Researcher: The target is an archaeal ribosomal L7Ae/L30e/S12e/Gadd45 family protein.

Target sequence: MAKAQDKTVKDIKALLEKKKILIGTKTTLKALRAGKLAKAFLAINCSEATKEDLRHYTTGSSVEVVQTHLNSEELGVVCKKSFTVSLLGVLK

Starting minibinder: SRHEWRRAVRQLRRDRRRVRRLFRERGVDVDAVEELFKAVVEEGRADEDLAQEIDEVGERYPDDEELRRAIKAFNEGQRVVHRAQ

In silico complex, binder last:
Amino acid sequence: MAKAQDKTVKDIKALLEKKKILIGTKTTLKALRAGKLAKAFLAINCSEATKEDLRHYTTGSSVEVVQTHLNSEELGVVCKKSFTVSLLGVLK
Amino acid sequence: SRHEWRRAVRQLRRDRRRVRRLFRERGVDVDAVEELFKAVVEEGRADEDLAQEIDEVGERYPDDEELRRAIKAFNEGQRVVHRAQ
Repeated sequence: MAKAQDKTVKDIKALLEKKKILIGTKTTLKALRAGKLAKAFLAINCSEATKEDLRHYTTGSSVEVVQTHLNSEELGVVCKKSFTVSLLGVLK
Repeated sequence: SRHEWRRAVRQLRRDRRRVRRLFRERGVDVDAVEELFKAVVEEGRADEDLAQEIDEVGERYPDDEELRRAIKAFNEGQRVVHRAQ
């Protein structure tokens, strides 16, 4: 549990440094609909509506959807944001 | 508690005034700030997308420490209000 959480955090931080990460639900879903998204990370308390949108737009695609073990406050801290983060995207 | 909520809202009103002023000085639309304030205070609703939109203004002016601090304070303040309800 702790090791998996550490790896996820390291991966997200590395992606933030490379500027390949999108922060926030609206921005991530927009990139997904445009076919620009490679991967998404979800907080454990991500809404069911957002999960349904992800399923809808990822059906038949190669986009990887990763359910994290972090809540939205923890993801916000990892992303160095002053607000909660429920969804992150990774650009192709 | 209710007194903690009231204190947080008073502080958030001050933070909103400061962010609005700084946005207007830079020709930035204040709608996201107003909408997020209403969502949190009047509706008891968090809105991460509005908070992100406001934060992105600070990224446009990375050397503007006053603006970045004001945005951070506002975004932290709305979280405090939301948690206190």

Modeller: Every structure and binding outcome here comes from computation rather than experiment.

Researcher: The first round makes D49N and E76D in the binder. Would you keep the variant or drop it?

Modeller: Drop it; predicted binding suffers badly. D49 hydrogen-bonds to the backbone of target T25 and K26, and E76 rests against target S82. The variant has no reliable placement. Asparagine lacks aspartate's charge and may suit that backbone less well, but either substitution could be responsible.

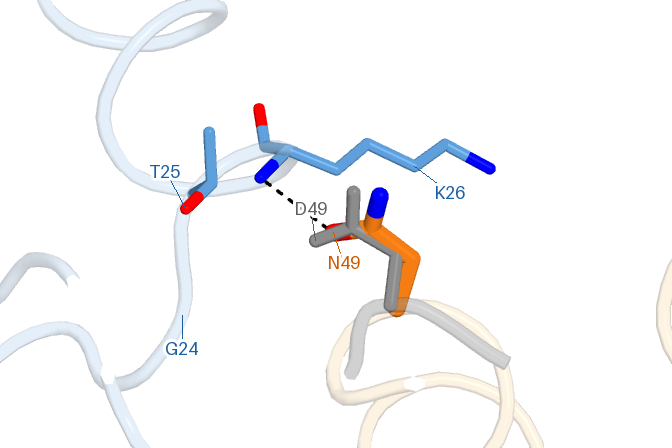
D49N beside target G24, T25 and K26, with the old side chain gray, the new one orange and target residues blue. In every panel, a dashed line is a polar contact in that particular model; the description keeps to bonds found in a majority of the models.

Researcher: Gain, loss or no change from E48F with E56R?

Modeller: A large predicted loss. E48 hydrogen-bonds to target T84 and S86, including the S86 backbone, and lies against both and V85. E56 only grazes target T27. The new binding geometry is uncertain, but phenylalanine cannot make those bonds, so I suspect E48F.

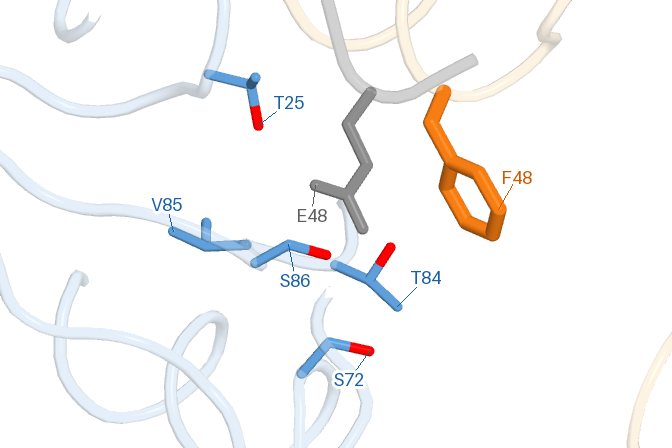
E48F, overlaid on the earlier pose, near target T84, V85 and S86.

Researcher: Does A51G with Q52Y gain or lose affinity compared with the running best?

Modeller: It loses a great deal of predicted affinity and has no dependable position on the target. A51 and Q52 both touch target F83, and Q52 also contacts target I23, hydrogen-bonding to its backbone. Glycine removes a methyl group and tends to loosen helices, while tyrosine may be too bulky.

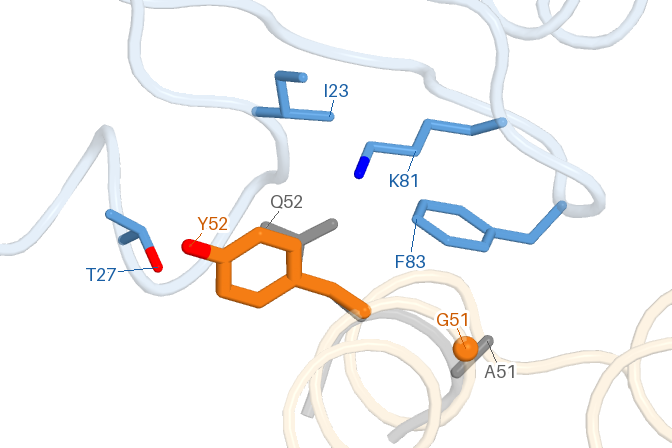
Q52Y and A51G near target I23 and F83.

Researcher: Judge N75L with E76D: does binding drop?

Modeller: No, predicted binding holds steady, so the starting design stays. Both original residues lean on target S82. L75 only brushes S82 and target F83, while D76 hydrogen-bonds to S82. Since E76D is tolerated here, D49N looks the likelier cause of the first round's loss.

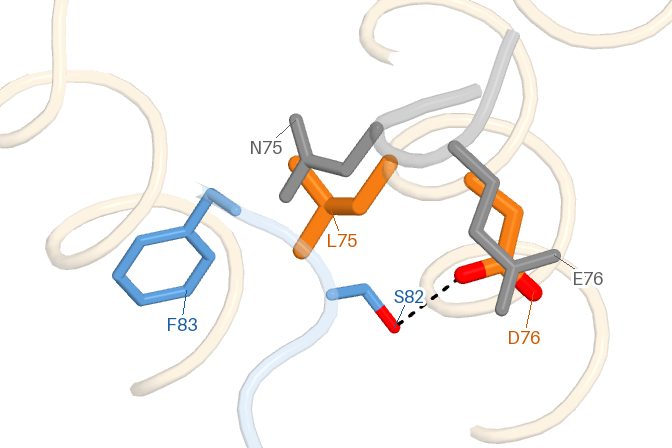
N75L and E76D beside target S82 and F83.

Researcher: Keep or drop E48I with A51S?

Modeller: Drop it; binding is expected to be far worse, and the complex is poorly defined. Isoleucine cannot replace E48's hydrogen bonds to target T84 and S86, and serine brings a polar hydroxyl where A51's methyl meets target F83. Both could contribute.

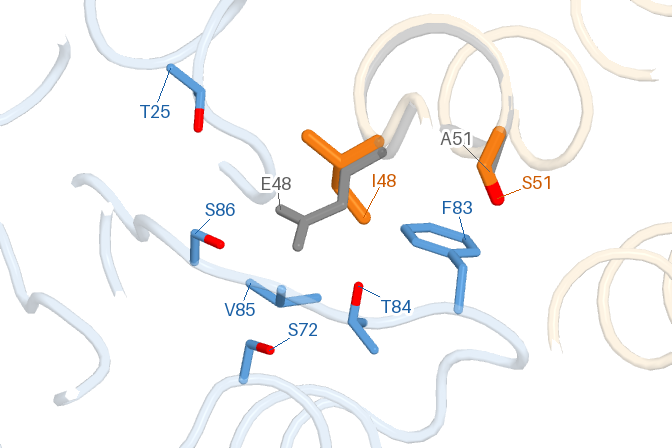
E48I and A51S, overlaid on the earlier pose, near target F83, T84 and S86.

Researcher: Is E48R with E76K a gain, a loss or no change?

Modeller: A heavy predicted loss, with no trustworthy docking. Both substitutions reverse a charge, one facing target T84 through S86, the other beside target S82. Arginine's tip donates hydrogen bonds where glutamate's accepts them, which probably mismatches the groups E48 engages.

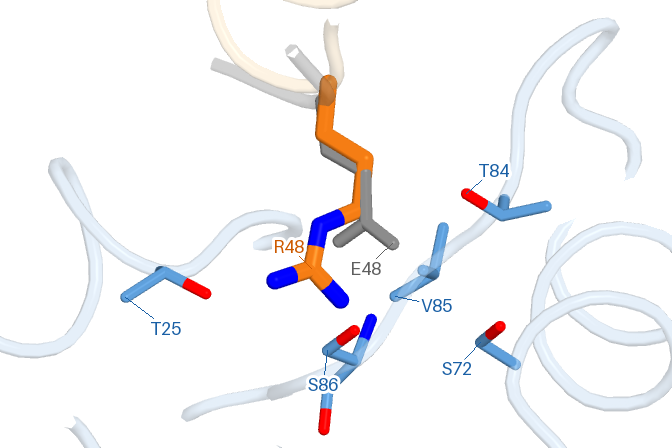
E48R, overlaid on the earlier pose, near target T84, V85 and S86.

Researcher: What happens to affinity with D49W and E76D?

Modeller: Predicted affinity falls sharply, and the binder's position becomes unclear. Tryptophan puts a large ring system where a small carboxylate meets the backbone of target T25 and K26. Given the earlier tolerance of E76D, I infer that position 49 is the problem.

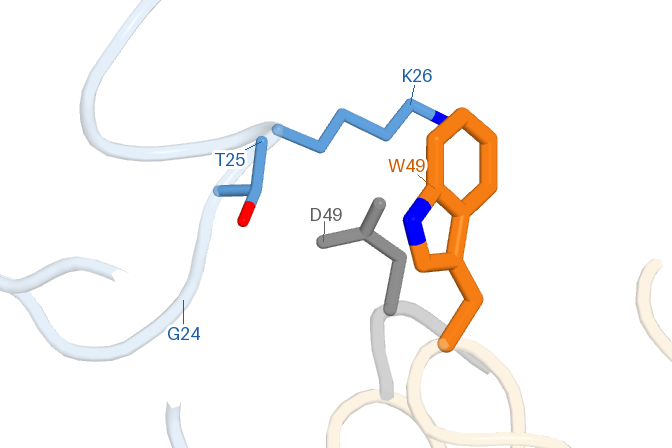
D49W, overlaid on the earlier pose, near target G24, T25 and K26.

Researcher: Does binding drop with E65P and R79I?

Modeller: No, predicted binding climbs, and this becomes the running best. R79 touches target F83 and forms a salt bridge with target E73; I79 keeps only the F83 contact. Binder R83 retains its own bridge to E73 and now nestles against it, while D49 loses its bond to target T25. A compact hydrophobic side chain plausibly suits the aromatic ring. Position 65 has no consistent target contact before or after, but proline could affect its helix, so the credit stays shared.

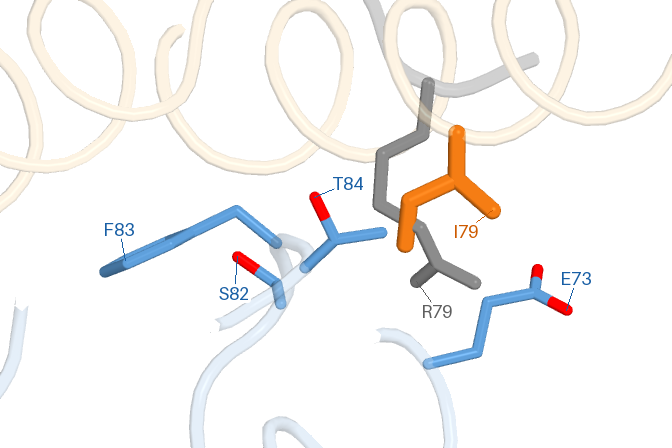
R79I near target E73, S82, F83 and T84.

Researcher: On that new background, would you keep E48Q with R83K?

Modeller: Drop it; modelled binding suffers greatly and no clear arrangement emerges. Glutamine keeps E48's shape but removes the charge facing target T84 and S86. Lysine keeps R83's charge but has less reach toward target E73. Even these conservative substitutions are not tolerated together.

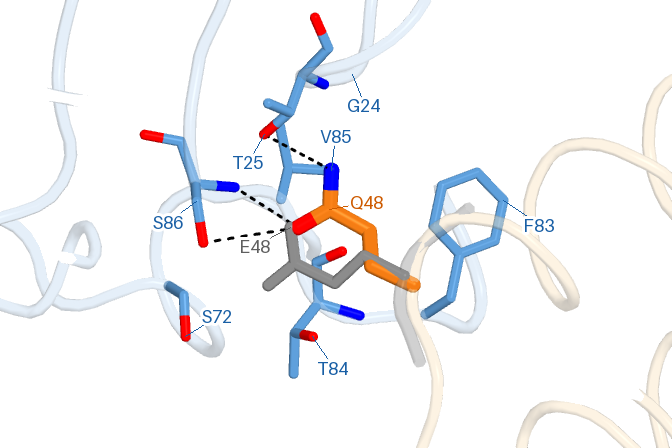
E48Q near target T84, V85 and S86.

Researcher: Gain, loss or no change from E48S with N75L?

Modeller: A large computed loss, leaving the placement in doubt. Serine is probably too short to reproduce E48's contacts with target T84 through S86. N75 now lies against target F83, so replacing it could matter too, although leucine was tolerated there earlier.

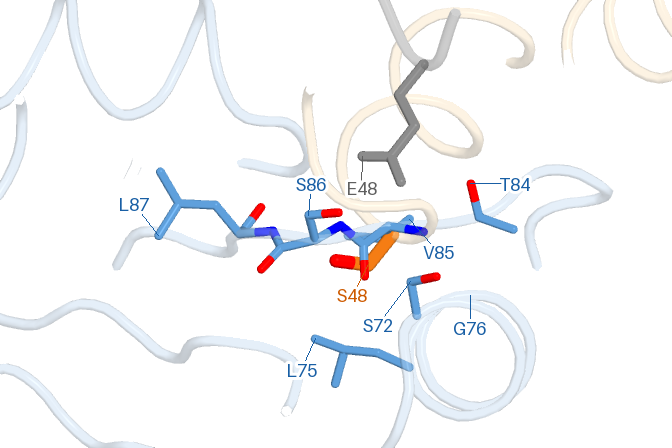
E48S, overlaid on the earlier pose, near target T84, V85 and S86.

Researcher: Does K38R with Y61R gain or lose affinity?

Modeller: It loses predicted affinity, though less drastically. Neither position consistently touches the target, before or after. Elsewhere, D49 regains its bond to target T25, and N75 and E76 settle against target S82, while binder R83 fits less closely against target E73. Those shifts don't clearly explain the loss.

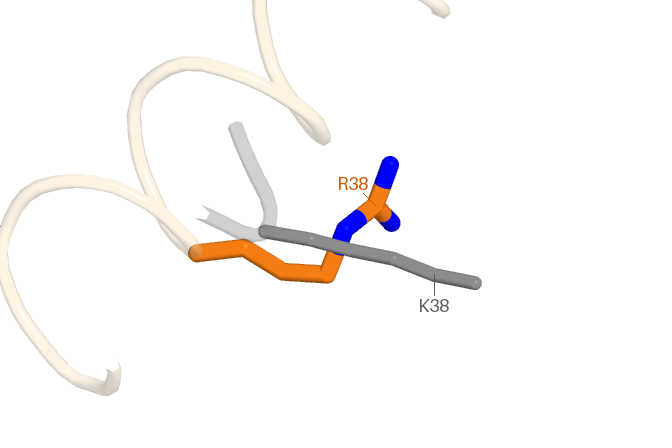
K38R, with no target residue close enough to be drawn.

Researcher: Judge R20I with Y61R: does binding drop?

Modeller: Yes, predicted binding drops. Both positions stay off the interface. Again N75 and E76 gain contact with target S82, and binder R83 loses its snug fit against target E73. Y61R is common to both losses, so it may disturb a binder loop in this background, but it isn't isolated.

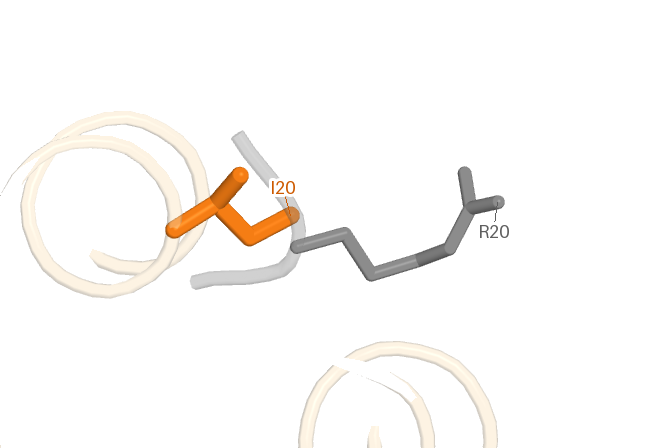
R20I, with no target residue near enough to show.

Researcher: Keep or drop V30T with R68K?

Modeller: Either way; predicted binding hardly shifts, and the running best stands. Neither the old nor the new side chains engage the target steadily. D49 stops leaning on target K26, at no evident cost.

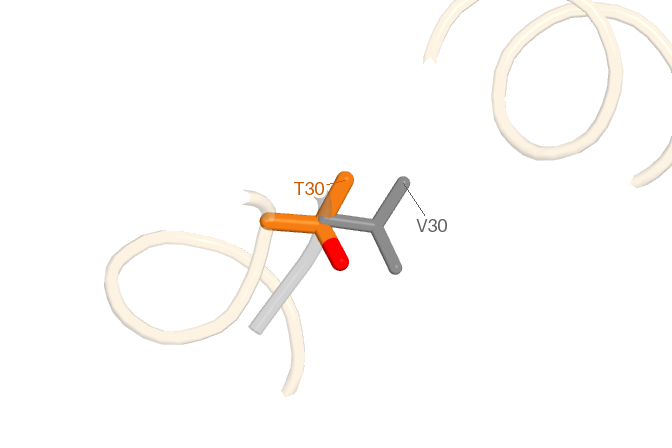
V30T, with no target residue in drawing range.

Researcher: Gain, loss or no change from E48N with E76D?

Modeller: A steep predicted loss, without a credible binding arrangement. E76 only skims target S82 in the running best, so suspicion falls on E48N. Asparagine is shorter than glutamate and neutral, which probably weakens the hydrogen bonding to target T84 and S86.

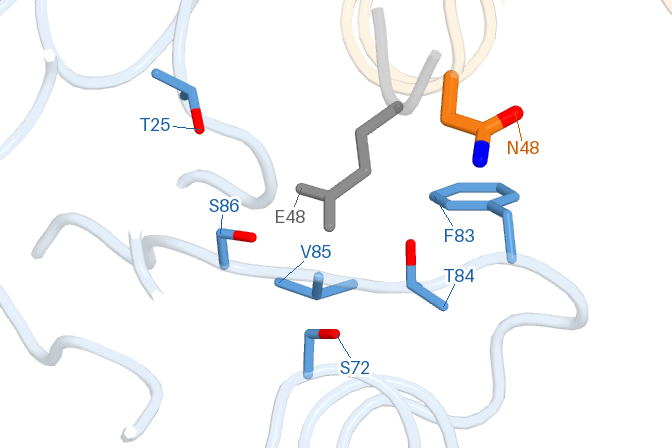
E48N near target T84, V85 and S86.

Researcher: How does affinity change with L36A and A46L?

Modeller: It gains a great deal of predicted affinity and becomes the running best. Neither original residue has a steady target contact, nor does A36, while L46, in a loop, lightly touches target T84. I79 now reaches T84 too, N75 moves from target F83 to S82, and binder R83 sits less tightly against target E73. The pair may reseat the binder's helices, but these modest changes don't fully explain so large a gain or separate the two substitutions.

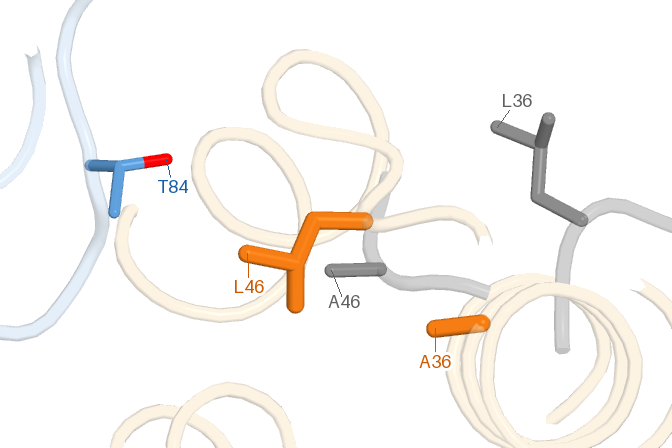
A46L and L36A, with target T84.

Researcher: From there, does binding drop with E4R and E35R?

Modeller: No, it is expected to hold steady, so neither is carried forward. Both positions are away from the target, and the contacts remain the same. Reversing these charges appears to matter little.

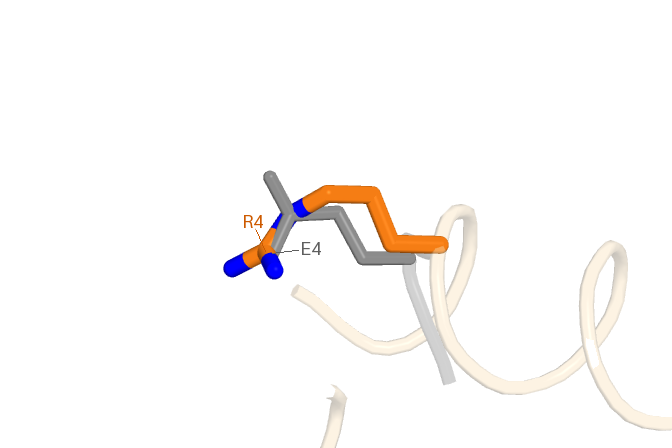
E4R, with no target residue close enough to be drawn.

Researcher: Would you keep E35R with Y61R?

Modeller: Either way; modelled binding is about the same, and the running best stays. Neither position gains a target contact. E59 loses its salt bridge to target K81, which suggests that bridge is dispensable here. Y61R evidently isn't always harmful.

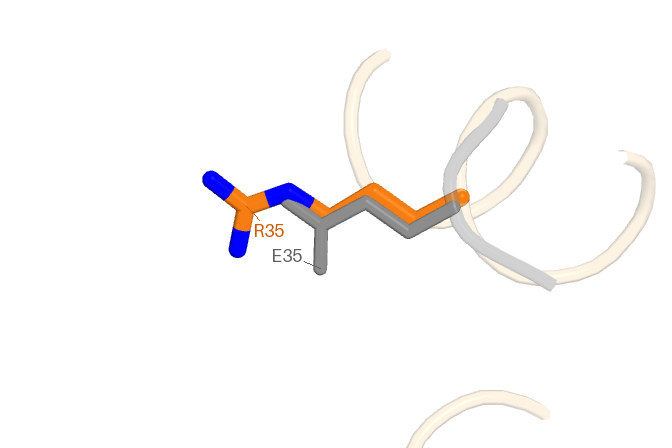
E35R, with no target residue near enough to show.

Researcher: Gain, loss or no change from E48N with D49E?

Modeller: A large predicted loss. N48 still hydrogen-bonds to target T84 and S86 and adds a bond to the T84 backbone, but gives up E48's bond to the S86 backbone and its close fit against V85 and S86. E49 keeps D49's contacts with target K26 and extends them to T25, while D55 loses its salt bridge to target K81. The new contacts apparently cannot compensate for those lost.

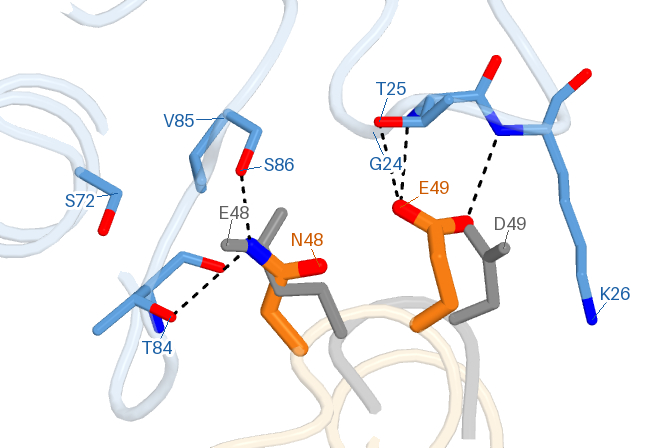
E48N and D49E near target T25, K26, T84, V85 and S86.

Researcher: Does R20I with Y61R gain or lose affinity against the present running best?

Modeller: Neither; predicted affinity is conserved, and the pair isn't adopted. Both positions remain off the interface. The same pair scored as a loss before L36A and A46L, so its effect seems to depend on the background, for reasons the contacts don't reveal.

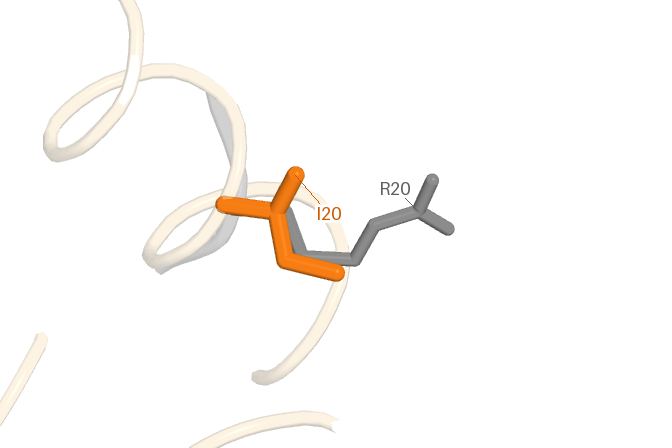
R20I, with no target residue in drawing range.

Researcher: Which design is best overall?

Modeller: The one carrying L36A, A46L, E65P and R79I. It is predicted to bind far better than the start, with a confidently modelled interface.

Final sequence: SRHEWRRAVRQLRRDRRRVRRLFRERGVDVDAVEEAFKAVVEEGRLDEDLAQEIDEVGERYPDDPELRRAIKAFNEGQIVVHRAQ

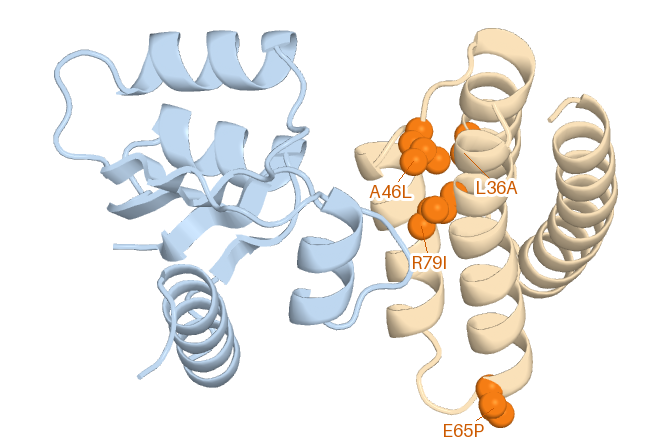
The final complex, with the target pale blue, the binder pale orange and side chains that differ from the start as orange spheres.

Researcher: What does this target want from a binder?

Modeller: The predictions favor glutamate at binder position 48, hydrogen-bonding to target T84 and S86, and aspartate at 49, against the backbone of target K26. Every variant replacing either fared far worse, though each carried a second substitution.

Around target F83, they favor small A51, Q52 with its bond to the target I23 backbone, and hydrophobic I79, which also meets target T84. D55 touches F83 and pairs with target K81, while binder R83 supplies a positive charge for target E73. E59's bridge to K81 looks less important, and positions 75 and 76, beside target S82, allow some variation.

Keep A36 with L46, and P65 with I79, since the predicted gains came in pairs. Avoid removing the charge or changing the length at 48 and 49, and be wary of replacing A51 or Q52. Expect little benefit from adding positive charge far from the interface.